The target is the HicB-like antitoxin of toxin-antitoxin system domain-containing protein from Deinococci, possibly a single domain of it: MEKTTPQTIEHLLTLPYKIELYPEPEGGFTALHPELSGCMTQGETVEETLQMLQEAKEIWLETALEMGLQIPEPDSVKPKSRKQG

Starting antibody Fv, numbered sequentially along each chain: VH: EVQLVESGPALVKPTQTLTLTCSFSGFRGDVSFLAESWIRQPPGKALEWLALINESGKSTYITYSSSLKTRLTISKDTSKSQVVLTMTNMDPVDTATYYCARAFYDEDRGSITLYLWGRGTLVTVSS VL: QPVLTQPPSASGTPGQRVTISCSGSSSNIGDYGVSWYQQVPGTAPKLLIYGNNNRASGVPDRFSGSKSATSASLAISGLQSEDEADYYCAASDVSSGDPVVFGGGTKLTVL

Backbone model:
Amino acid sequence: MEKTTPQTIEHLLTLPYKIELYPEPEGGFTALHPELSGCMTQGETVEETLQMLQEAKEIWLETALEMGLQIPEPDSVKPKSRKQG
Amino acid sequence: EVQLVESGPALVKPTQTLTLTCSFSGFRGDVSFLAESWIRQPPGKALEWLALINESGKSTYITYSSSLKTRLTISKDTSKSQVVLTMTNMDPVDTATYYCARAFYDEDRGSITLYLWGRGTLVTVSS
Amino acid sequence: QPVLTQPPSASGTPGQRVTISCSGSSSNIGDYGVSWYQQVPGTAPKLLIYGNNNRASGVPDRFSGSKSATSASLAISGLQSEDEADYYCAASDVSSGDPVVFGGGTKLTVL
Repeated sequence: MEKTTPQTIEHLLTLPYKIELYPEPEGGFTALHPELSGCMTQGETVEETLQMLQEAKEIWLETALEMGLQIPEPDSVKPKSRKQG
Repeated sequence: EVQLVESGPALVKPTQTLTLTCSFSGFRGDVSFLAESWIRQPPGKALEWLALINESGKSTYITYSSSLKTRLTISKDTSKSQVVLTMTNMDPVDTATYYCARAFYDEDRGSITLYLWGRGTLVTVSS
Repeated sequence: QPVLTQPPSASGTPGQRVTISCSGSSSNIGDYGVSWYQQVPGTAPKLLIYGNNNRASGVPDRFSGSKSATSASLAISGLQSEDEADYYCAASDVSSGDPVVFGGGTKLTVL
């Protein structure tokens, strides 16, 4: 198996990781990247929450590179099942 | 490059309180998947975990070694990039190198990984 | 009586394969991911393996980890003189409530 070029933080930040955003009953929002386990934030406005999520993603990916974690592909770039018909 | 540096007294008398500071750079501490931890190692002996702190938003999670919890206090000051451990009623058996470390929570494996360690600081407890 | 039990020592010659065991229980290794740390004498520990079998950044592929039931194993193939170090396993333990417990450590000597 041939190894690929090492991933850089600059490249990883261009990848289309999914964003999930949830209004909370008590007010405010929760946002997360489901492909990146534990990468989530809470804020008062949509804009604030998404900005905080971008910062959390950067930290998550930097940590994964430091540890040598296998960084998941975004769901949108994964091969589709052959049984989709 | 992120580094962790421990500081504190090299010598403590029995019964005194030990205060250790871990200084780090570049980390904001607002994420739920990272934490800081203290570990000690008596000379020639095994590693022993002491405490862990995570601060995320307004929430703070702290866990202490079950065997030492009545003697330990950990706190974090993100504005100073510092984590502080205090340990009361020191005894000669507490002589050890004390390490701070940064931890990552791996929810997929149910594990906590100490992926970055300071150089350690030796604390001797002697009359 | 450490919660995680390792042999106190291991040895091998250059080029050999050596394994280091870590025995636990259902309250730790059985349900939680195992990490392994290398400590060269006089230095701080460094991460080798996390999540049972994943190598940390910069760790040669001759190091590998595995887990079966309530035991874990660190294997070092193609043993080299620089592998002489202390090795510690670690995992969470629900019985004590401690999120990190270490094994007693194994001193590896390269003959």

All structures and binding effects here come from computational predictions of the interface, not from measurements.

Step 1 is heavy-chain F33->G, in CDR-H1. The starting design has no reliable pose, so F33 has no assignable partners. If you make this mutation, predicted binding to the target goes down. The variant cannot be placed either, leaving no contacts to explain the drop, though glycine gives up a large hydrophobic surface and may loosen the loop. The starting design remains the running best.

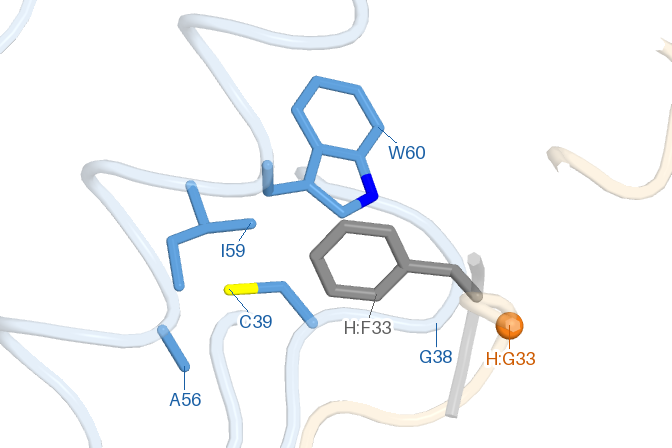
Heavy-chain F33->G near target G38, C39, A56, I59 and W60, with the old side chain in gray, the new one in orange and target residues in blue. The close-ups each come from a single predicted structure, whose polar contacts are dashed; the text follows the consensus of the predictions, so the two can differ.

Step 2 is light-chain G33->P, at a CDR-L1 position whose contacts are likewise unknown. The prediction lists its effect on binding as essentially null. Proline restricts the backbone far more than glycine does, but the pose stays uncertain and the mutation is not kept.

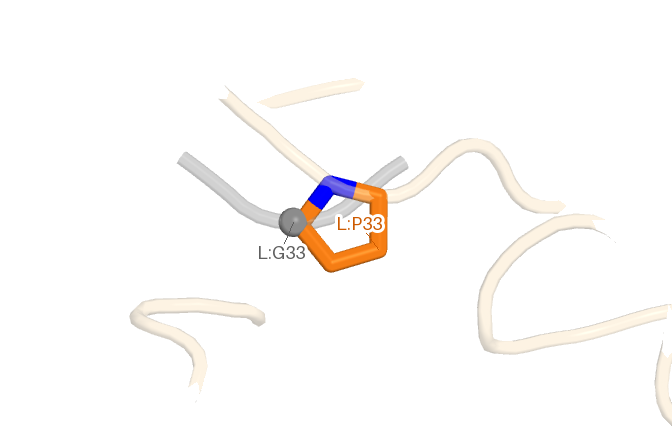
Light-chain G33->P, with no target residue close enough to draw.

Step 3 is heavy-chain L34->H, replacing another CDR-H1 residue with no assigned partners. Per the model, this probably lowers affinity for the target. No dependable pose emerges to show why, although a polar ring may be a poor substitute for the aliphatic leucine. The running best is unchanged.

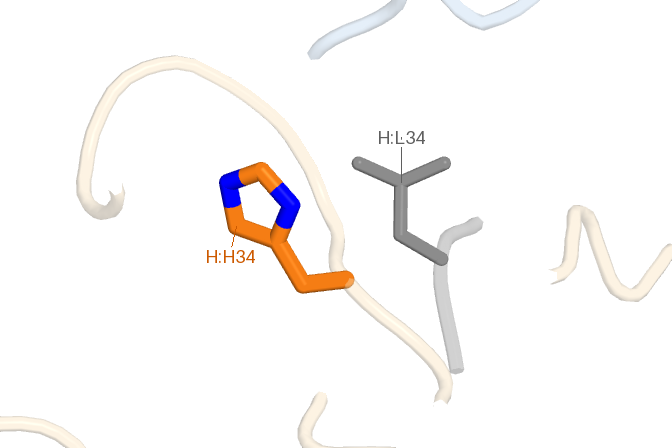
Heavy-chain L34->H, with the old binder laid onto the new pose and no target residue close enough to draw.

In step 4, the binder is changed by heavy-chain S56->F / light-chain S57->G, in CDR-H2 and CDR-L2, where neither serine has known contacts. What follows for predicted binding is enhancement, and a credible pose appears. Heavy-chain F56 lies against M40 and Q42 on a target strand, while light-chain G57 forms backbone-to-backbone hydrogen bonds with target E66 and M67 at the end of a helix. The ring may supply packing that serine cannot, and the glycine may ease the backbone's approach, but their contributions cannot be separated. The pair becomes part of the running best.

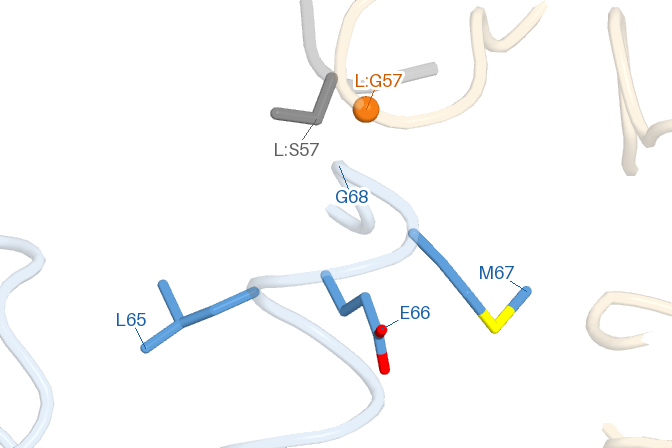
Light-chain S57->G beside target L65, E66, M67 and G68.

Step 5 is heavy-chain T113->I, at a CDR-H3 residue resting on target M67. If you make this mutation, computed binding goes up. The isoleucine has the same partner. It keeps threonine's branched shape while trading the hydroxyl for more hydrocarbon, which probably suits the nonpolar methionine better. I113 is carried forward.

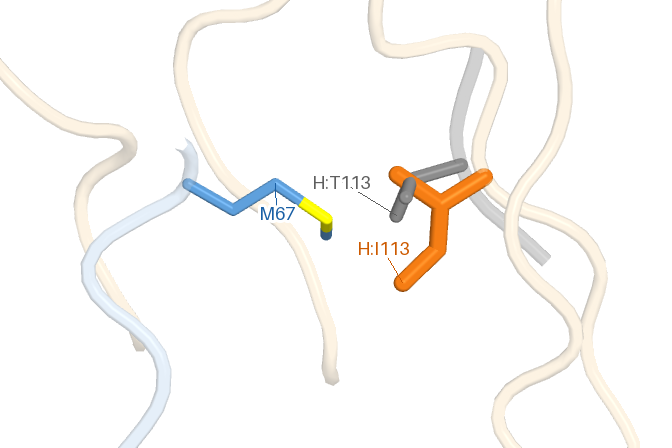
Heavy-chain T113->I beside target M67.

Step 6 is heavy-chain F104->I. This CDR-H3 ring sits against target W60, T63, M67 and L69, a largely hydrophobic patch along the helix and the loop after it. The prediction lists the effect on binding as strongly unfavorable, and the model can no longer place the binder with confidence. Isoleucine is also hydrophobic, so the patch seems to need the reach or flat shape of phenylalanine as well. F104 stays.

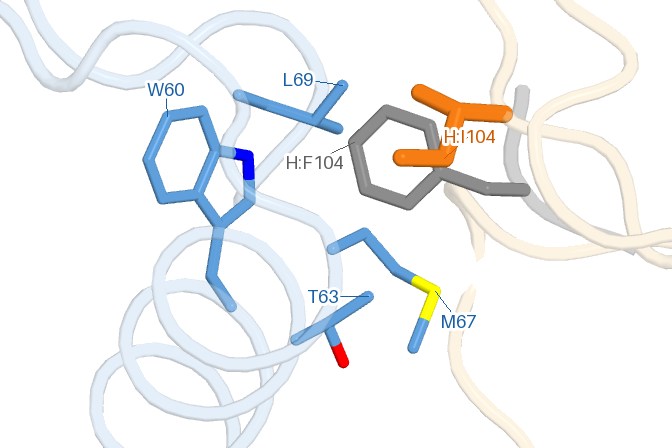
Heavy-chain F104->I among target W60, T63, M67 and L69.

Step 7 is heavy-chain F56->Y / S59->D / F104->H. In the running best, F56 covers target M40, T41 and Q42, S59 only grazes Q42, and F104 occupies its hydrophobic patch. Per the model, the combination probably lowers affinity sharply, and no reliable pose remains. All three mutations add polarity or charge. Histidine at 104 is a plausible culprit given step 6, but none is isolated, and all are discarded.

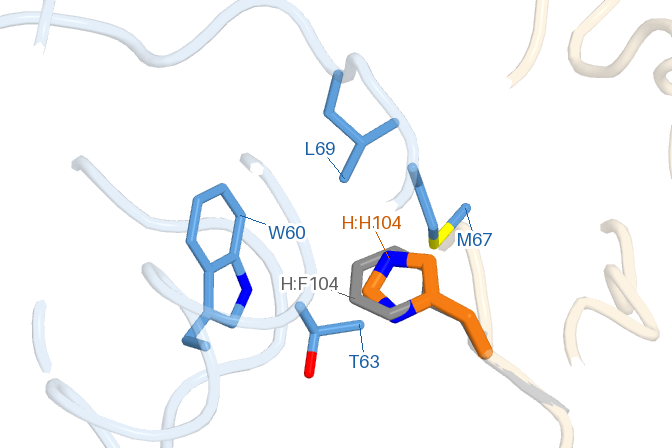
Heavy-chain F104->H with target W60, T63, M67 and L69, the variant laid onto the earlier design's pose.

In step 8, the binder is changed by heavy-chain F33->Y. The phenylalanine nestles between target loop residues G38 and C39 and helix residues A56, I59 and W60. What follows for predicted binding is severe impairment, with the pose becoming uncertain. Tyrosine adds only a hydroxyl, which suggests a snug, nonpolar site with no room or hydrogen-bond partner for it. The mutation is dropped.

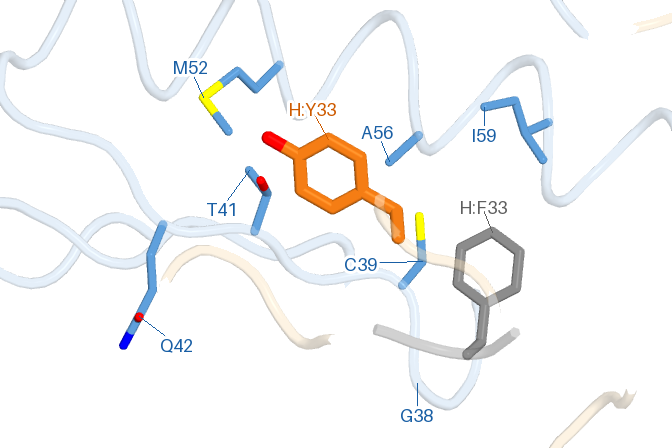
Heavy-chain F33->Y with target G38, C39, T41, Q42, M52, A56 and I59, the variant laid onto the earlier design's pose.

Step 9 is heavy-chain F33->S, replacing the same ring between the target's loop and helix. If you make this mutation, modelled binding goes down steeply, and the binder has no settled position. Serine would leave most of the site empty. Together with glycine and tyrosine, it suggests that the side chain here must both fill the space and stay nonpolar. F33 is retained.

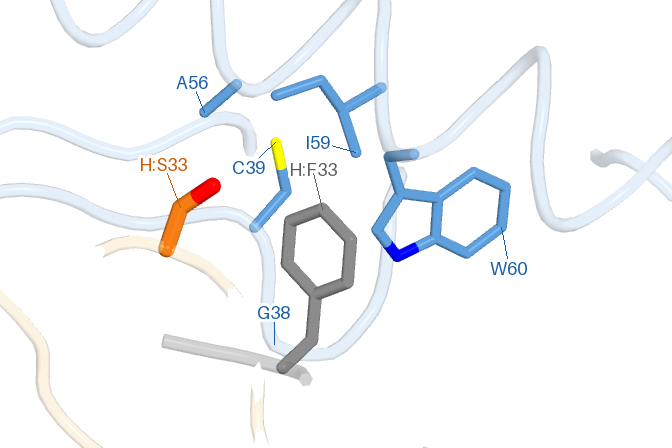
Heavy-chain F33->S with target G38, C39, A56, I59 and W60, the variant laid onto the earlier design's pose.

Step 10 is heavy-chain L34->Y. In the running best, the leucine makes only glancing contact with target I59 and T63. The prediction lists the effect on binding as very unfavorable, with no trustworthy pose. Such light contact does not explain so large a loss; perhaps L34 supports the loop that presents heavy-chain F33. The running best keeps leucine.

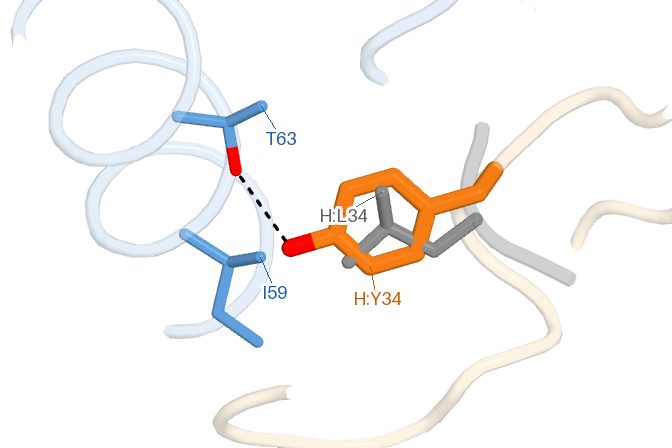
Heavy-chain L34->Y near target I59 and T63.

Step 11 is heavy-chain S32->T. This CDR-H1 serine hydrogen-bonds to the backbone of target G38 and M40 and also leans on M40. Per the model, the mutation probably does not alter affinity appreciably. Threonine keeps the bond to G38 and the packing on M40 but loses the bond to M40, and a salt bridge from heavy-chain K58 to target E44 also disappears. Those lost interactions may be worth little, or the added methyl may offset them. The mutation is not adopted.

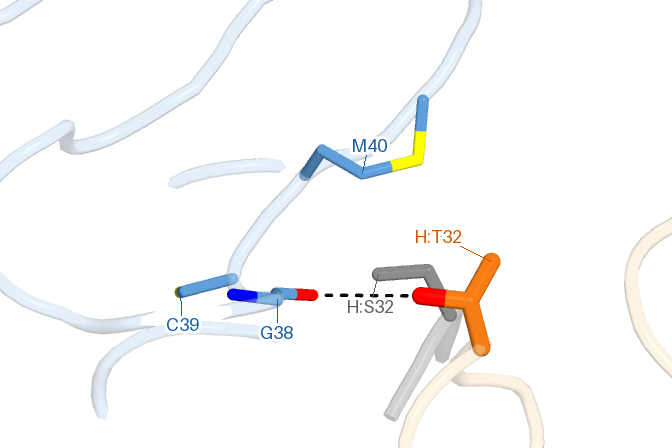
Heavy-chain S32->T beside target G38, C39 and M40.

In step 12, the binder is changed by heavy-chain L34->T, at the leucine that brushes target I59 and T63. What follows for computed binding is major impairment, and the pose is again unresolved. Histidine, tyrosine and threonine differ widely in size but are all more polar than leucine, so a nonpolar, possibly structural role would fit all three results. L34 stays.

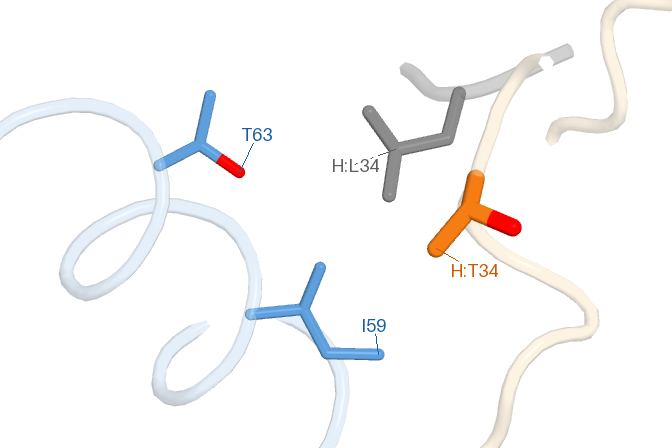
Heavy-chain L34->T near target I59 and T63.

Step 13 is heavy-chain G57->L / F104->V / I113->M. G57, in CDR-H2, has only marginal contact with target Q42; F104 spans target W60, T63, M67 and L69; and I113 rests on M67. If you make these mutations, predicted binding falls a long way, and the complex has no dependable arrangement. Valine is even smaller than the isoleucine of step 6, so losing the ring could be enough, though the other two mutations may contribute. None is kept.

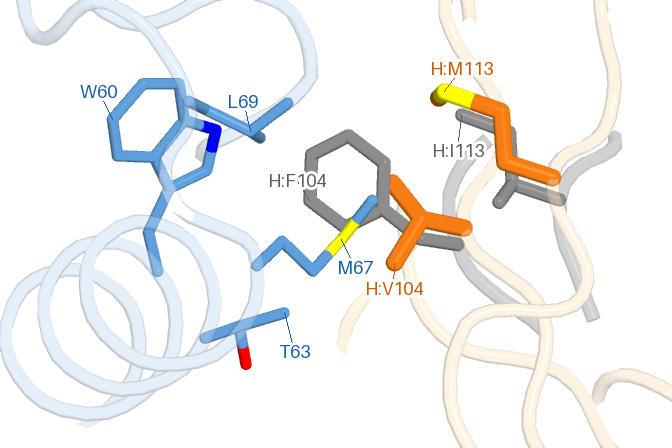
Heavy-chain F104->V / I113->M with target W60, T63, M67 and L69.

Step 14 is heavy-chain G29->L, at a CDR-H1 glycine with no persistent target contact. The prediction lists its effect on binding as favorable. The leucine lies along the target helix against M52, E55, A56 and I59, and heavy-chain F27 now reaches I59 too. Meanwhile, heavy-chain R28 loses its salt bridges to target E58 and E62, and heavy-chain S32 loses its hydrogen bond to the M40 backbone. The added hydrophobic packing apparently outweighs these polar interactions. L29 joins the running best.

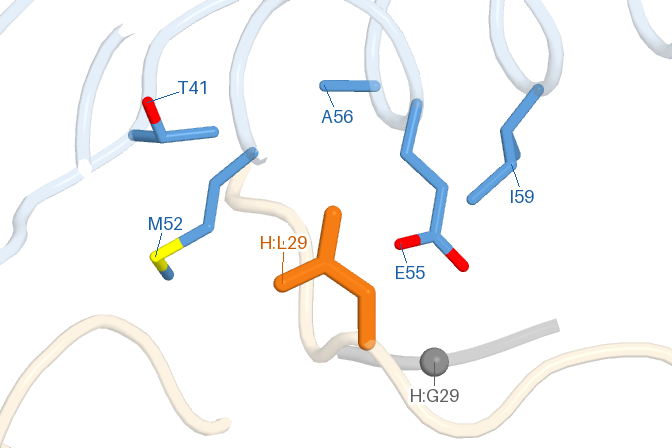
Heavy-chain G29->L with target T41, M52, E55, A56 and I59.

Step 15 is heavy-chain S32->T / F33->M. At this point S32 hydrogen-bonds to the backbone of target G38, and F33 contacts target G38, C39, I59 and W60. Per the model, the pair probably lowers affinity greatly, leaving no convincing pose. Threonine alone was tolerated in an earlier background, so suspicion falls on the methionine, whose flexible chain may not fill the site as a rigid ring does. It is not tested separately, and both mutations are dropped.

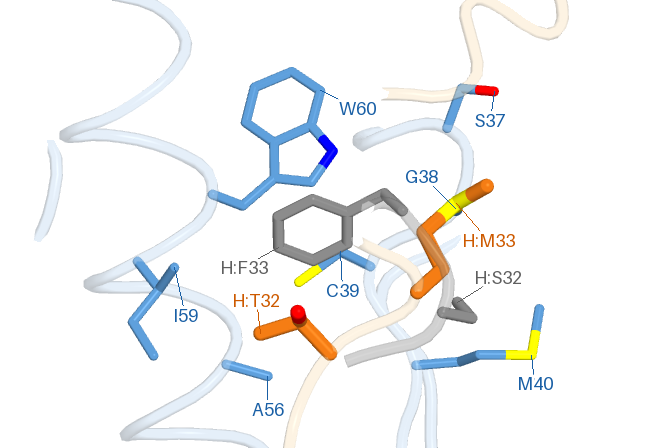
Heavy-chain S32->T / F33->M with target S37, G38, C39, M40, A56, I59 and W60.

In step 16, the binder is changed by heavy-chain L116->R, at a CDR-H3 leucine that just skims target E66. What follows for predicted binding is enhancement. The arginine forms a salt bridge with E66, and its long, positively charged side chain is probably a better match for that carboxylate than leucine is. R116 is carried forward.

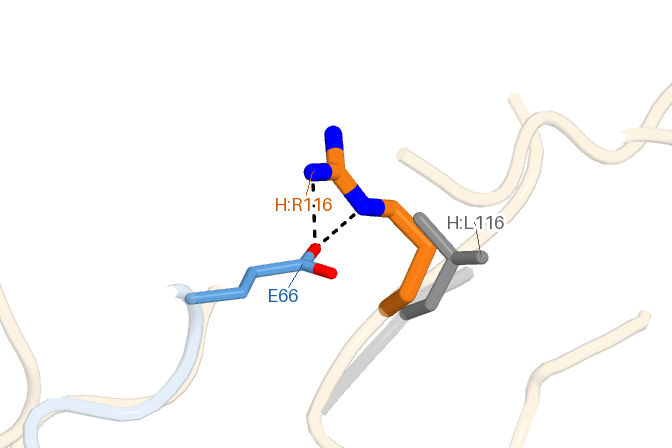
Heavy-chain L116->R beside target E66.

Step 17 is heavy-chain S32->P / light-chain Y50->L / light-chain G57->L. The serine hydrogen-bonds to the backbone of target G38, the framework tyrosine lies against target L69, and the glycine makes a backbone-to-backbone hydrogen bond with target M67. If you make these mutations, modelled binding goes up. Heavy-chain P32 exchanges the hydrogen bond for packing on target M40, and light-chain L50 still meets L69. Light-chain L57 keeps the bond to M67, which evidently does not require glycine, and adds contact with E66. Elsewhere, light-chain N54 gains a hydrogen bond to the target G68 backbone, while heavy-chain V31 loses contact with target I59. Better nonpolar packing or a stiffer CDR-H1 may be responsible, but no single mutation can be credited. All three are kept.

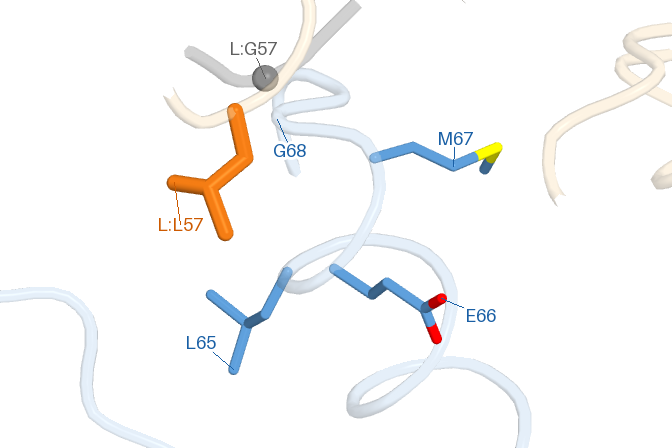
Light-chain G57->L beside target L65, E66, M67 and G68.

The step 17 design is the best overall, with a confidently modelled interface and far better predicted binding than the start. Relative to the start, it carries heavy-chain G29->L / S32->P / S56->F / T113->I / L116->R and light-chain Y50->L / S57->L.

Final sequence: VH: EVQLVESGPALVKPTQTLTLTCSFSGFRLDVPFLAESWIRQPPGKALEWLALINEFGKSTYITYSSSLKTRLTISKDTSKSQVVLTMTNMDPVDTATYYCARAFYDEDRGSIILYRWGRGTLVTVSS VL: QPVLTQPPSASGTPGQRVTISCSGSSSNIGDYGVSWYQQVPGTAPKLLILGNNNRALGVPDRFSGSKSATSASLAISGLQSEDEADYYCAASDVSSGDPVVFGGGTKLTVL

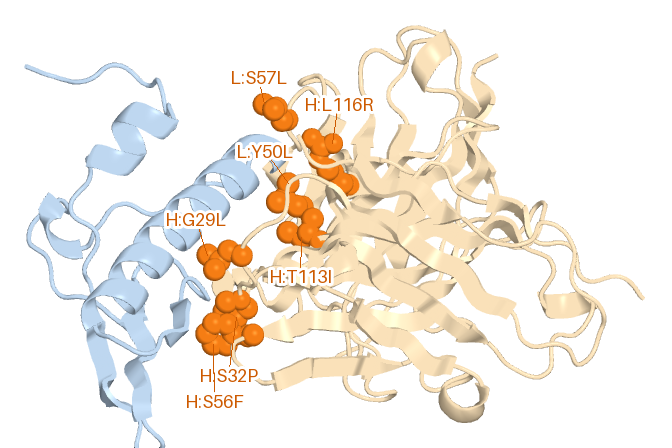
The whole final complex, with the target in pale blue, the binder in pale orange and side chains that differ from the start as orange spheres.

Against this target, the predictions favor a mostly hydrophobic interface built around two phenylalanines. Heavy-chain F33 fills the site between target G38, C39, I59 and W60, and heavy-chain F104 covers target W60, T63, M67 and L69. Around them, the models prefer leucine at heavy-chain 29 on the M52 to I59 stretch of helix, and isoleucine at heavy-chain 113 on M67, which heavy-chain Y115 and light-chain L47 also contact. Heavy-chain F56 and P32 on the M40 strand, and light-chain L50 and L57 near the helix end, fit the same nonpolar pattern, though each arrived with other mutations.

The clearest predicted polar gain comes from arginine at heavy-chain 116, facing target E66. The final model also has hydrogen bonds from the light-chain 57 backbone to target M67, from light-chain N54 to the target G68 backbone, and from heavy-chain D108 to target S37. The salt bridges from heavy-chain R28 and K58 appear expendable.

The predictions argue against making heavy-chain F33 or F104 smaller, aliphatic or more polar, even by a single hydroxyl at 33. They also disfavor more polar replacements for heavy-chain L34, which seems to matter much more than its faint contact with the target would suggest.